# Designing an antibody Fv against YtxJ

The target is the bacillithiol system redox-active protein YtxJ from Membranihabitans.

Target sequence (residues written without a prefix): MKNIKELQSTEDLDLLIERSKEKPQIIFKHSTSCSISAFVKNRVYKQLKSDSQDLDFNYLDLIQYRNISNLIADRFQVIHESPQIIVVSKGQSIYNASHLDISMDALPVVLEKIS

Starting Fv (heavy chain H: and light chain L:, each numbered sequentially): VH: QVQLQESGAELVRPGASVKLSCKASGYTFTESGMNWVKQRPGQGLEWIGNIDFKYEITNYNQKFKDKATLTVDKSSNTAYIQLSSPTSEDSAVYYCTRVRGTQTYWGQGTTLTVSA VL: DIQLTQSPALMSASPGEKVTMTCSASSSVSNMYWYQQKPRSSPKPWIYLKSNRASGVPARFSGSGSGTSYSLTISSMEAEDAATYYCQQSTLPPPTFGGGTKLELK

Backbone model:
């Protein structure tokens, strides 16, 4: 639960990629100026608080750090959306969802399929 | 303006390894990636794999893992696909594609013909 | 792998007709992309994220759907719309494409 990292630099993204070699990394892109993104963020954070799984969750304020948001799209070849969740394993995107399709309930199934 | 310029058409004999190229221009981005897609005449599109420029991490469609090798030359912003032991089944148009933000760019395609 | 099935494989429409083609996924996907391809040309991005038109795509095109069922609609056929249309998912690797719907001018 207290494992929410913030992505604020290219170095943070590089470290995320290294961590993804050992454990899947979840990226959540949030637009602080968008009501749909705020609704989805509140739902995701409630699910994180109630979820007993130890997930590596990485938050991006895509308005403040637009350069990092664009870099994520370019590095993982996932078209940018807001809000967006991306799961990274071994330096590769293995899942993404956007807008109201974002749900932490989908992640156990996704993680099981990559094993 | 991002442009993807692919190498010219190739005619090869079966078994003669071939290497196709895709040069990105407009911007030089060592922190980007490139995808490759195959299209055979009268058939749909198949994703072959991708490679990132910075770490050269490759991700292959399992179907192409023993056929295709993806590499990059960071200094020239060029991606390559090498096809081992080509057969007539490898005759196709090969596209490179790249995502930038909300946009997707496609090269013009390289036609590979493997003549018996 | 997630299989995408496009229907119909071939269709014709006269200028002004409404056109609807479908893309069905073998399991639920969170997004669907559409491409237009004309002979001797590379595929062009047409619809991304289910319903967003790519730059330069006429307003007569719309995408819709969710889960396993998606469609591309042309509200009023024009001659320039004759092409092959492909759907694509990238929710789960590998990214996969449908077999295409070839749309001809009647």
């Amino acid at each position: 639960m207290k494992n929410i990292k913030e992505l604020q630099s290219t170095e943070d993204l590089d470290l995320l990629i290294e961590r993804s070699k050992e454990k899947p990394q979840i990226i959540f892109k949030h637009s602080t100026s968008c009501s749909i993104s705020a609704f989805v963020k509140n739902r995701v954070y409630k699910q994180l608080k109630s979820d007993s799984q130890d997930l590596d969750f990485n938050y991006l304020d895509l308005i403040q750090y637009r350069n990092i948001s664009n870099l994520i799209a370019d590095r993982f070849q996932v078209i940018h959306e807001s809000p967006q969740i991306i799961v990274v394993s071994k330096g590769q995107s293995i899942y993404n969802a956007s807008h109201l399709d974002i749900s932490m309930d989908a992640l156990p199934v996704v993680l099981e399929k990559i094993s | 303006q991002v442009q993807l310029q692919e190498s010219g058409a190739e005619l090869v004999r079966p078994g003669a390894s071939v290497k196709l190229s895709c040069k990105a221009s407009g911007y030089t981005f060592t922190e980007s990636g490139m995808n490759w897609v195959k299209q055979r005449p009268g058939q749909g599109l198949e994703w072959i794999g991708n490679i990132d420029f910075k770490y050269e991490i490759t991700n292959y469609n399992q179907k192409f893992k023993d056929k295709a090798t993806l590499t990059v030359d960071k200094s020239s912003n060029t991606a390559y696909i090498q096809l081992s032991s080509p057969t007539s089944e490898d005759s196709a148009v090969y596209y490179c594609t790249r995502v930038r933000g909300t946009q997707t760019y496609w090269g013009q395609g390289t036609t590979l013909t493997v003549s018996a | 792998d997630i299989q995408l099935t496009q229907s119909p494989a071939l269709m014709s429409a006269s200028p002004g007709e409404k056109v609807t083609m479908t893309c069905s996924a073998s399991s639920s996907v969170s997004n669907m992309y559409w491409y237009q391809q004309k002979p001797r040309s590379s595929p062009k991005p047409w619809i991304y994220l289910k319903s967003n038109r790519a730059s330069g795509v006429p307003a007569r095109f719309s995408g819709s759907g969710s889960g396993t069922s998606y469609s591309l609609t042309i509200s009023s056929m024009e001659a320039e719309d004759a092409a092959t249309y492909y759907c694509q998912q990238s929710t789960l690797p590998p990214p996969t494409f449908g077999g295409g719907t070839k749309l001809e001018l009647k």

All structures and binding effects here are computed predictions that only experiments could confirm.

## CDR-H1, CDR-L3 and the surroundings of Q77

H:E31 in CDR-H1 rests against the target's L71. What does H:E31G do?

Predicted binding is weaker. Glycine only grazes D74 and R75, and losing the packing on L71 probably explains the drop. The parent sequence, meaning the best design so far, stays unchanged.

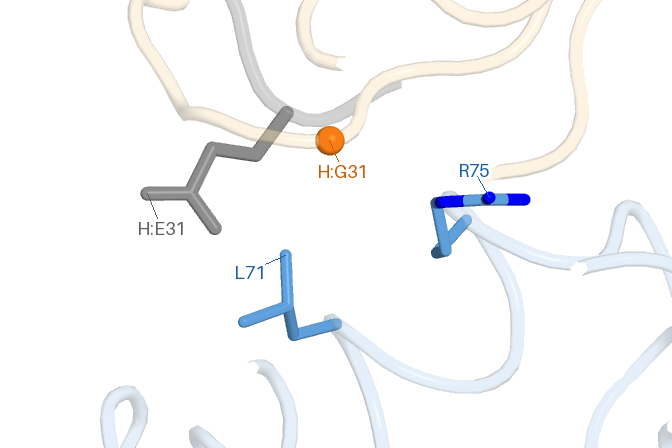
H:E31G near L71 and R75, with the old side chain in gray, the new residue in orange and target residues in blue. The close-ups each come from a single predicted structure, whose polar contacts are dashed; the text follows the consensus of the predictions, so the two can differ.

L:T91 in CDR-L3 lies against Y95. How does L:T91I fare?

The predicted effect is strongly negative, and the mutation is dropped. The variant cannot be placed reliably on the target, so its contacts are unknown. Isoleucine may be too bulky here.

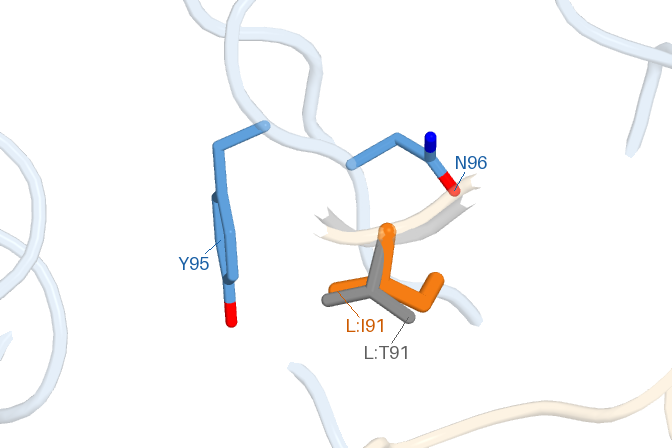
L:T91I near Y95 and N96, with the variant laid onto the parent's pose.

H:T97, at the base of CDR-H3, only brushes Q77. What comes of H:T97Q?

Predicted binding hardly moves, and threonine stays. Glutamine makes the same marginal contact, so its longer reach apparently finds no useful partner.

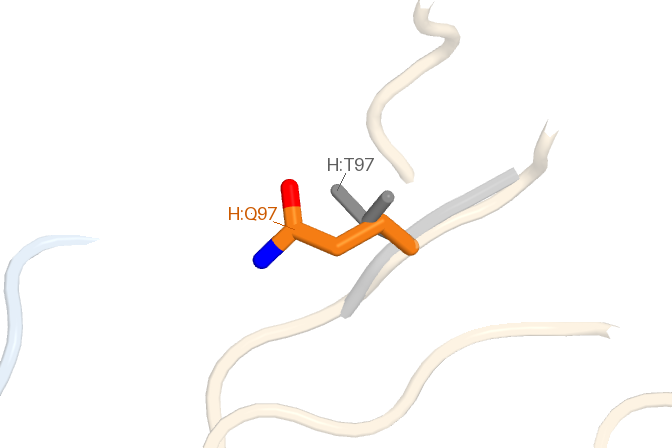
H:T97Q, with no target residue close enough to be drawn.

H:N35 in CDR-H1 hydrogen bonds to Q77. What happens with H:N35Y?

This variant is a far poorer predicted binder and is set aside. Tyrosine presses against Q77 without the hydrogen bond. Elsewhere, the CDR-H2 bonds to Q92 rearrange and L:L92 meets V110, suggesting that the large ring shifts the interface as well as removing a well-matched amide.

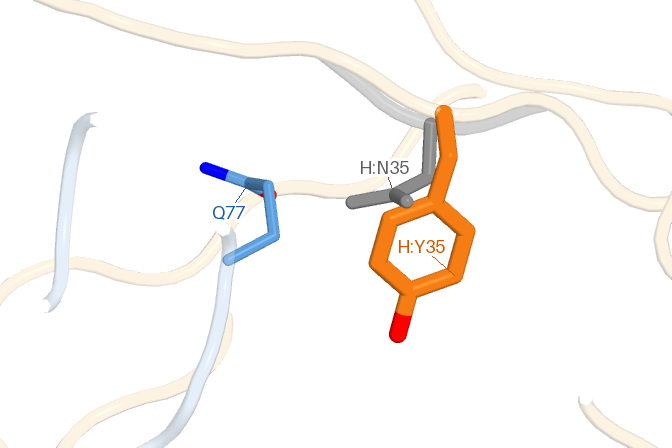
H:N35Y beside the target's Q77.

H:V99 in CDR-H3 nestles against Q77 and I79, and its backbone hydrogen bonds to Q77. What is the effect of H:V99K?

The Fv is predicted to bind more weakly, so valine remains. Lysine keeps the same contacts, while H:T102 gains packing on I79 and L:S30 loses its packing on D101. These changes do not clearly explain the result, though a long, charged side chain may sit poorly in a space suited to valine.

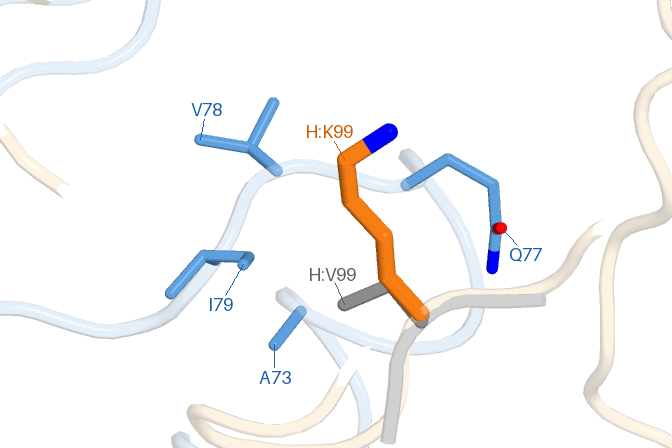
H:V99K among the target's A73, Q77, V78 and I79.

## CDR-H3 and CDR-L2

H:R100 in CDR-H3 forms a salt bridge with D74. What follows from H:R100S?

Predicted binding is about the same, and the parent sequence is kept. Serine scarcely reaches D74, and L:S30 again loses its packing on D101. The salt bridge seems to add little, perhaps because the binder's backbone also holds D74.

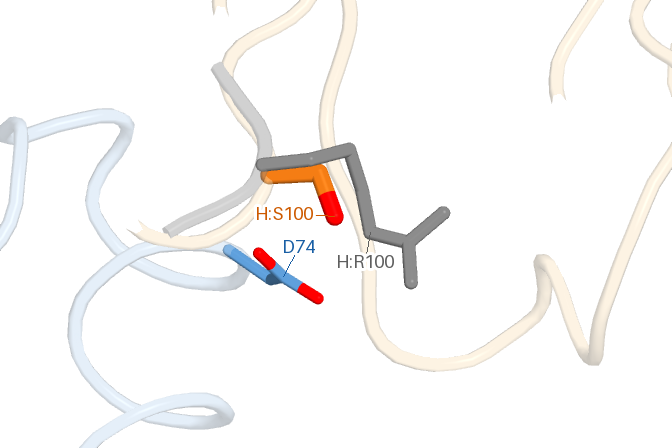
H:R100S beside the target's D74.

L:K50 in CDR-L2 makes a salt bridge with D101. How does L:K50N compare?

The predicted effect is negative, so lysine stays. Asparagine, shorter and uncharged, makes no lasting contact with the target. Unlike the previous round's charge pair, this one appears to matter.

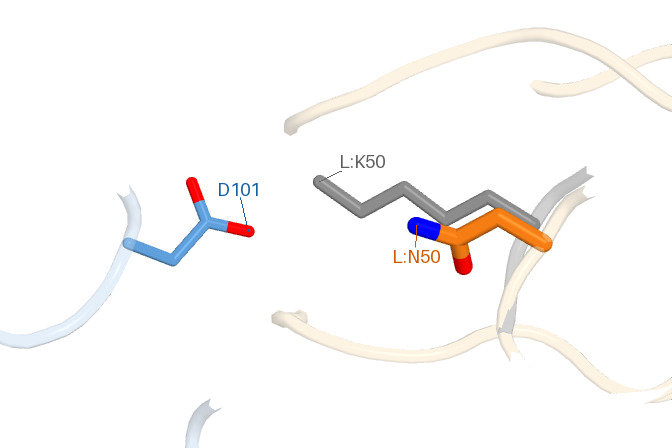
L:K50N beside the target's D101.

H:V99 still sits against Q77 and I79. What about H:V99L?

The variant is expected to be a much weaker binder and is discarded. No dependable bound structure emerges. Since leucine is also hydrophobic, the site probably depends on valine's compact, beta-branched shape. Flexible lysine may escape crowding more easily than leucine can.

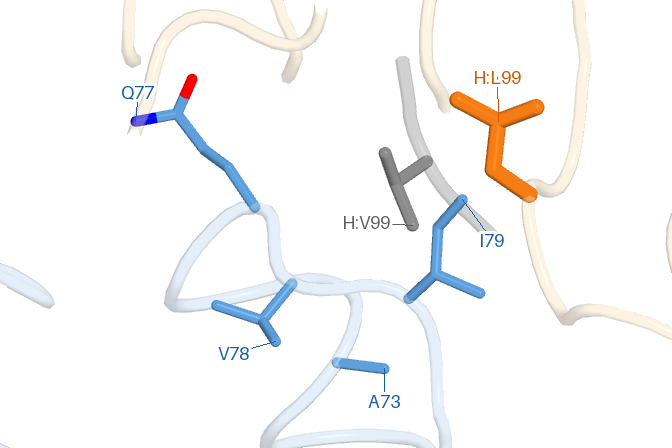
H:V99L with the target's A73, Q77, V78 and I79.

L:N52 in CDR-L2 lightly touches E81. Where does L:N52V lead?

Predicted binding is essentially unchanged, and the mutation is not kept. Valine has no stable target contact, as might be expected at the rim of the interface. New packing of H:D52 on R75 and L:L49 on S98 brings no evident benefit.

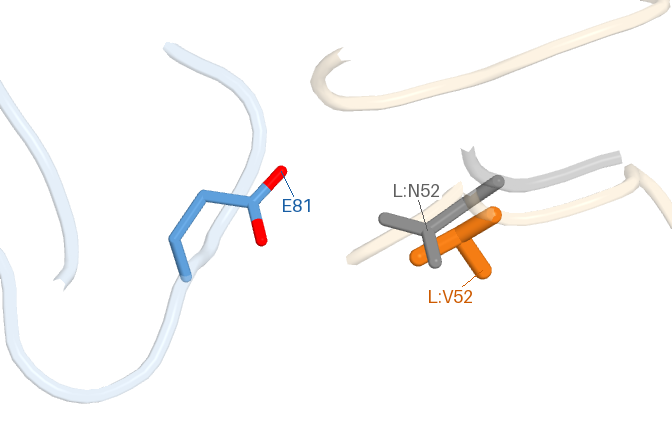
L:N52V near the target's E81.

H:G101 in CDR-H3 uses its backbone to hydrogen bond with D74 and with the backbone of H80. What does H:G101Y change?

The Fv is predicted to bind more tightly, and the mutation enters the parent sequence. Tyrosine preserves those bonds, packs against N70 and H80, and adds hydrogen bonds to R66 and H80. Its ring likely covers surface that glycine leaves bare.

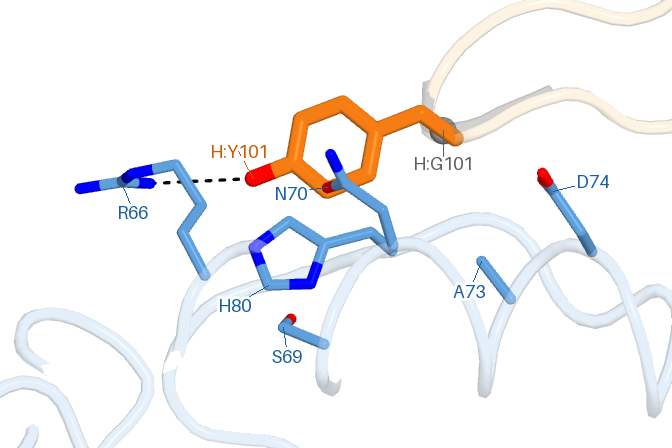
H:G101Y among the target's R66, S69, N70, A73, D74 and H80.

In this new parent sequence, H:V99 keeps its contacts with Q77 and I79. How does H:V99F turn out?

Predicted binding is far weaker, and valine is retained. The variant has no trustworthy placement from which to read contacts, but a rigid ring would plausibly overfill a valine-sized space.

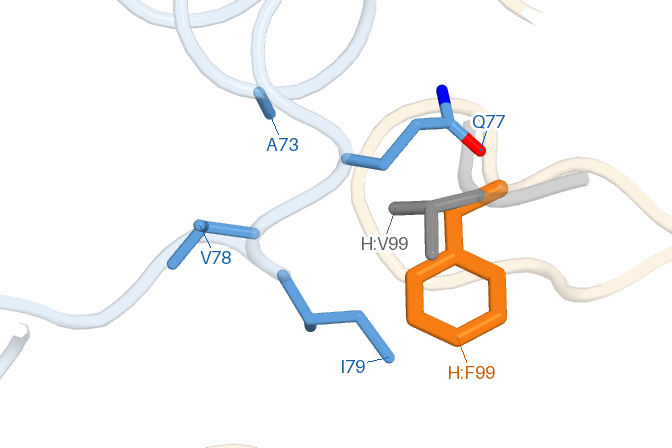
H:V99F with the target's A73, Q77, V78 and I79.

L:L49 in CDR-L2 leans on I79 and E81. What results from L:L49N?

The variant is a better predicted binder and becomes the parent sequence. Asparagine gives up I79, stays against E81, and hydrogen bonds to E81 and S98. An amide probably suits this largely polar patch better than a hydrocarbon does.

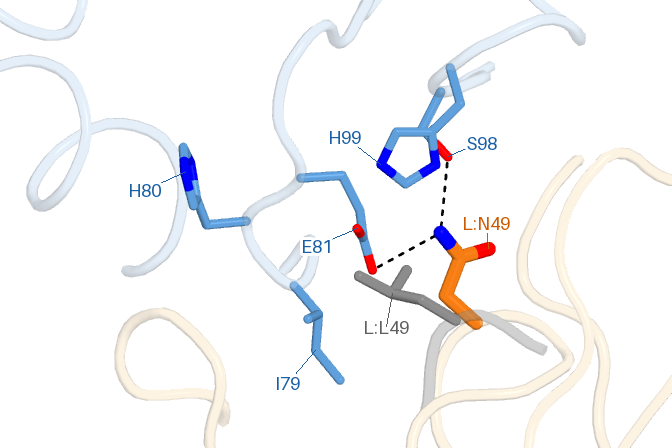
L:L49N among the target's I79, H80, E81, S98 and H99.

## The CDR3 loops at the I94 strand and H80

L:P93 in CDR-L3 rests on I94, in a strand of the target. What happens with L:P93S?

The predicted effect is positive, and the mutation is carried forward. Serine still packs against I94 and now pairs with it backbone to backbone, while L:L92 gains contact with K113. Proline has no backbone NH to donate, so replacing it likely lets the loop bond to the strand's edge.

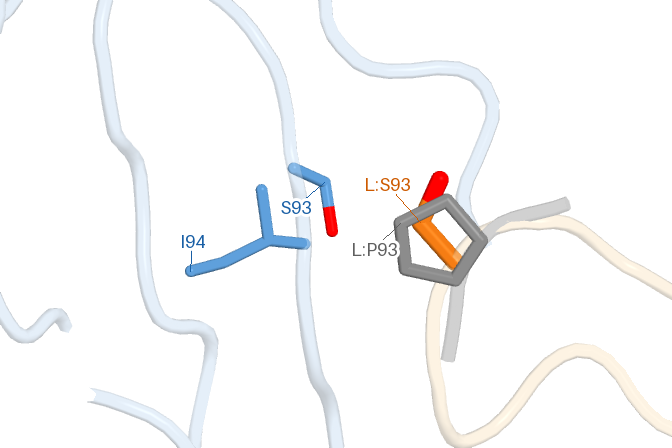
L:P93S beside the target's S93 and I94.

Besides its backbone bonds, H:Y101 now packs against N70 and H80 and hydrogen bonds to H80. What does H:Y101F do?

Predicted binding holds level, and tyrosine stays. Phenylalanine keeps the packing and backbone bonds but loses the extra bond to H80. This suggests that the ring, more than the hydroxyl, accounts for the gain over glycine.

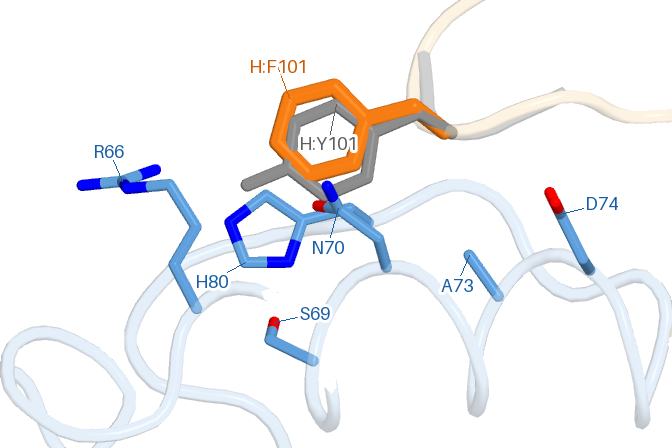
H:Y101F among the target's R66, S69, N70, A73, D74 and H80.

L:T91 lies against Y95 and now also shares a backbone hydrogen bond with N96. How does L:T91S fare?

The predicted effect is neutral, leaving the parent sequence as it is. Serine loses the Y95 packing but keeps the backbone pairing and adds a hydrogen bond to the backbone of N96. Elsewhere, the bond to Q92 moves from H:I57 to H:T58, L:N49 regains a bond to S98, and L:S30 loses its bonds to S98 and D101. These exchanges may roughly cancel.

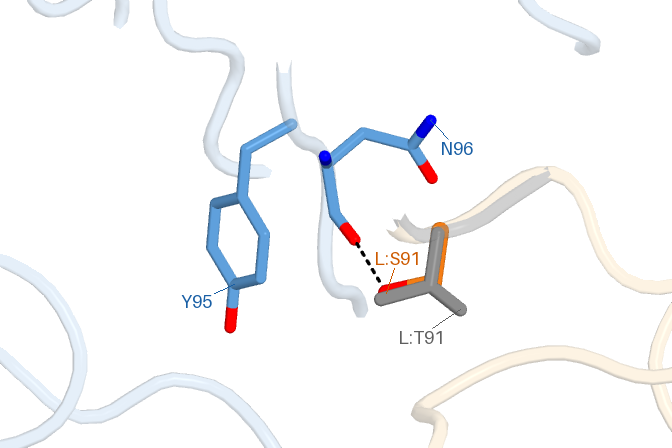
L:T91S beside the target's Y95 and N96.

With L:T91 still contacting Y95 and N96, what comes of L:T91G?

The Fv is predicted to bind about as tightly as before, and threonine is kept. Glycine retains only the backbone pairing with N96. The Q92 bond again moves to H:T58, and L:S30 trades its bonds to S98 and D101 for one to the backbone of N96. The side chain thus seems dispensable here, while extra bulk may be harmful, although isoleucine was tried only in the starting sequence.

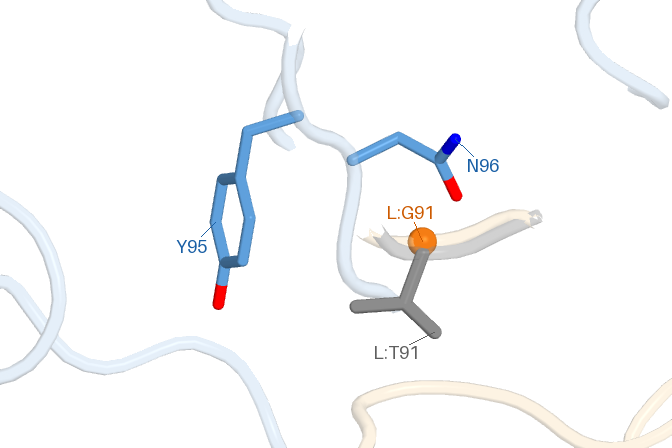
L:T91G beside the target's Y95 and N96.

## The whole interface

The best design combines H:G101Y, L:L49N and L:P93S, and is expected to be a much stronger binder than the starting Fv.

Its sequence: VH: QVQLQESGAELVRPGASVKLSCKASGYTFTESGMNWVKQRPGQGLEWIGNIDFKYEITNYNQKFKDKATLTVDKSSNTAYIQLSSPTSEDSAVYYCTRVRYTQTYWGQGTTLTVSA VL: DIQLTQSPALMSASPGEKVTMTCSASSSVSNMYWYQQKPRSSPKPWIYNKSNRASGVPARFSGSGSGTSYSLTISSMEAEDAATYYCQQSTLSPPTFGGGTKLELK

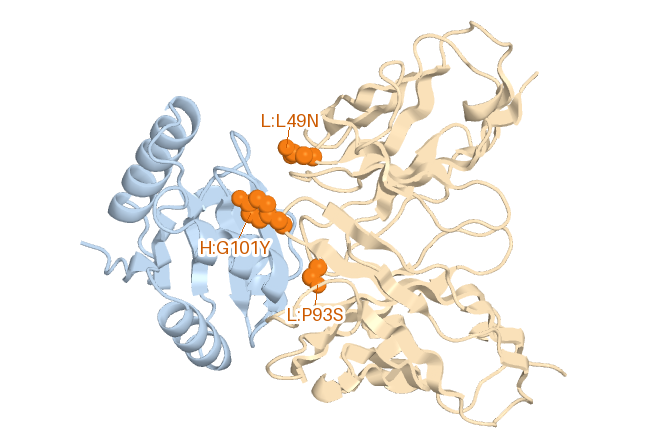
The final complex, with the target in pale blue, the binder in pale orange and the side chains that differ from the start as orange spheres.

What does YtxJ want from a binder? In CDR-H3, the predictions favor compact H:V99 against Q77 and I79, and an aromatic ring at H:101 against N70 and H80. In CDR-H1, they favor the small amide of H:N35 at Q77 and a side chain at H:31 that reaches L71. On the light chain, they favor polar L:N49 at E81, positive L:K50 at D101, and a residue such as serine at L:93 whose backbone can pair with I94.

The mutations tried at H:T97, H:R100 and L:N52 make little predicted difference, as does shrinking L:T91. The changes to avoid most are larger side chains at H:N35, H:V99 and L:T91, where every bulkier replacement tried weakens predicted binding.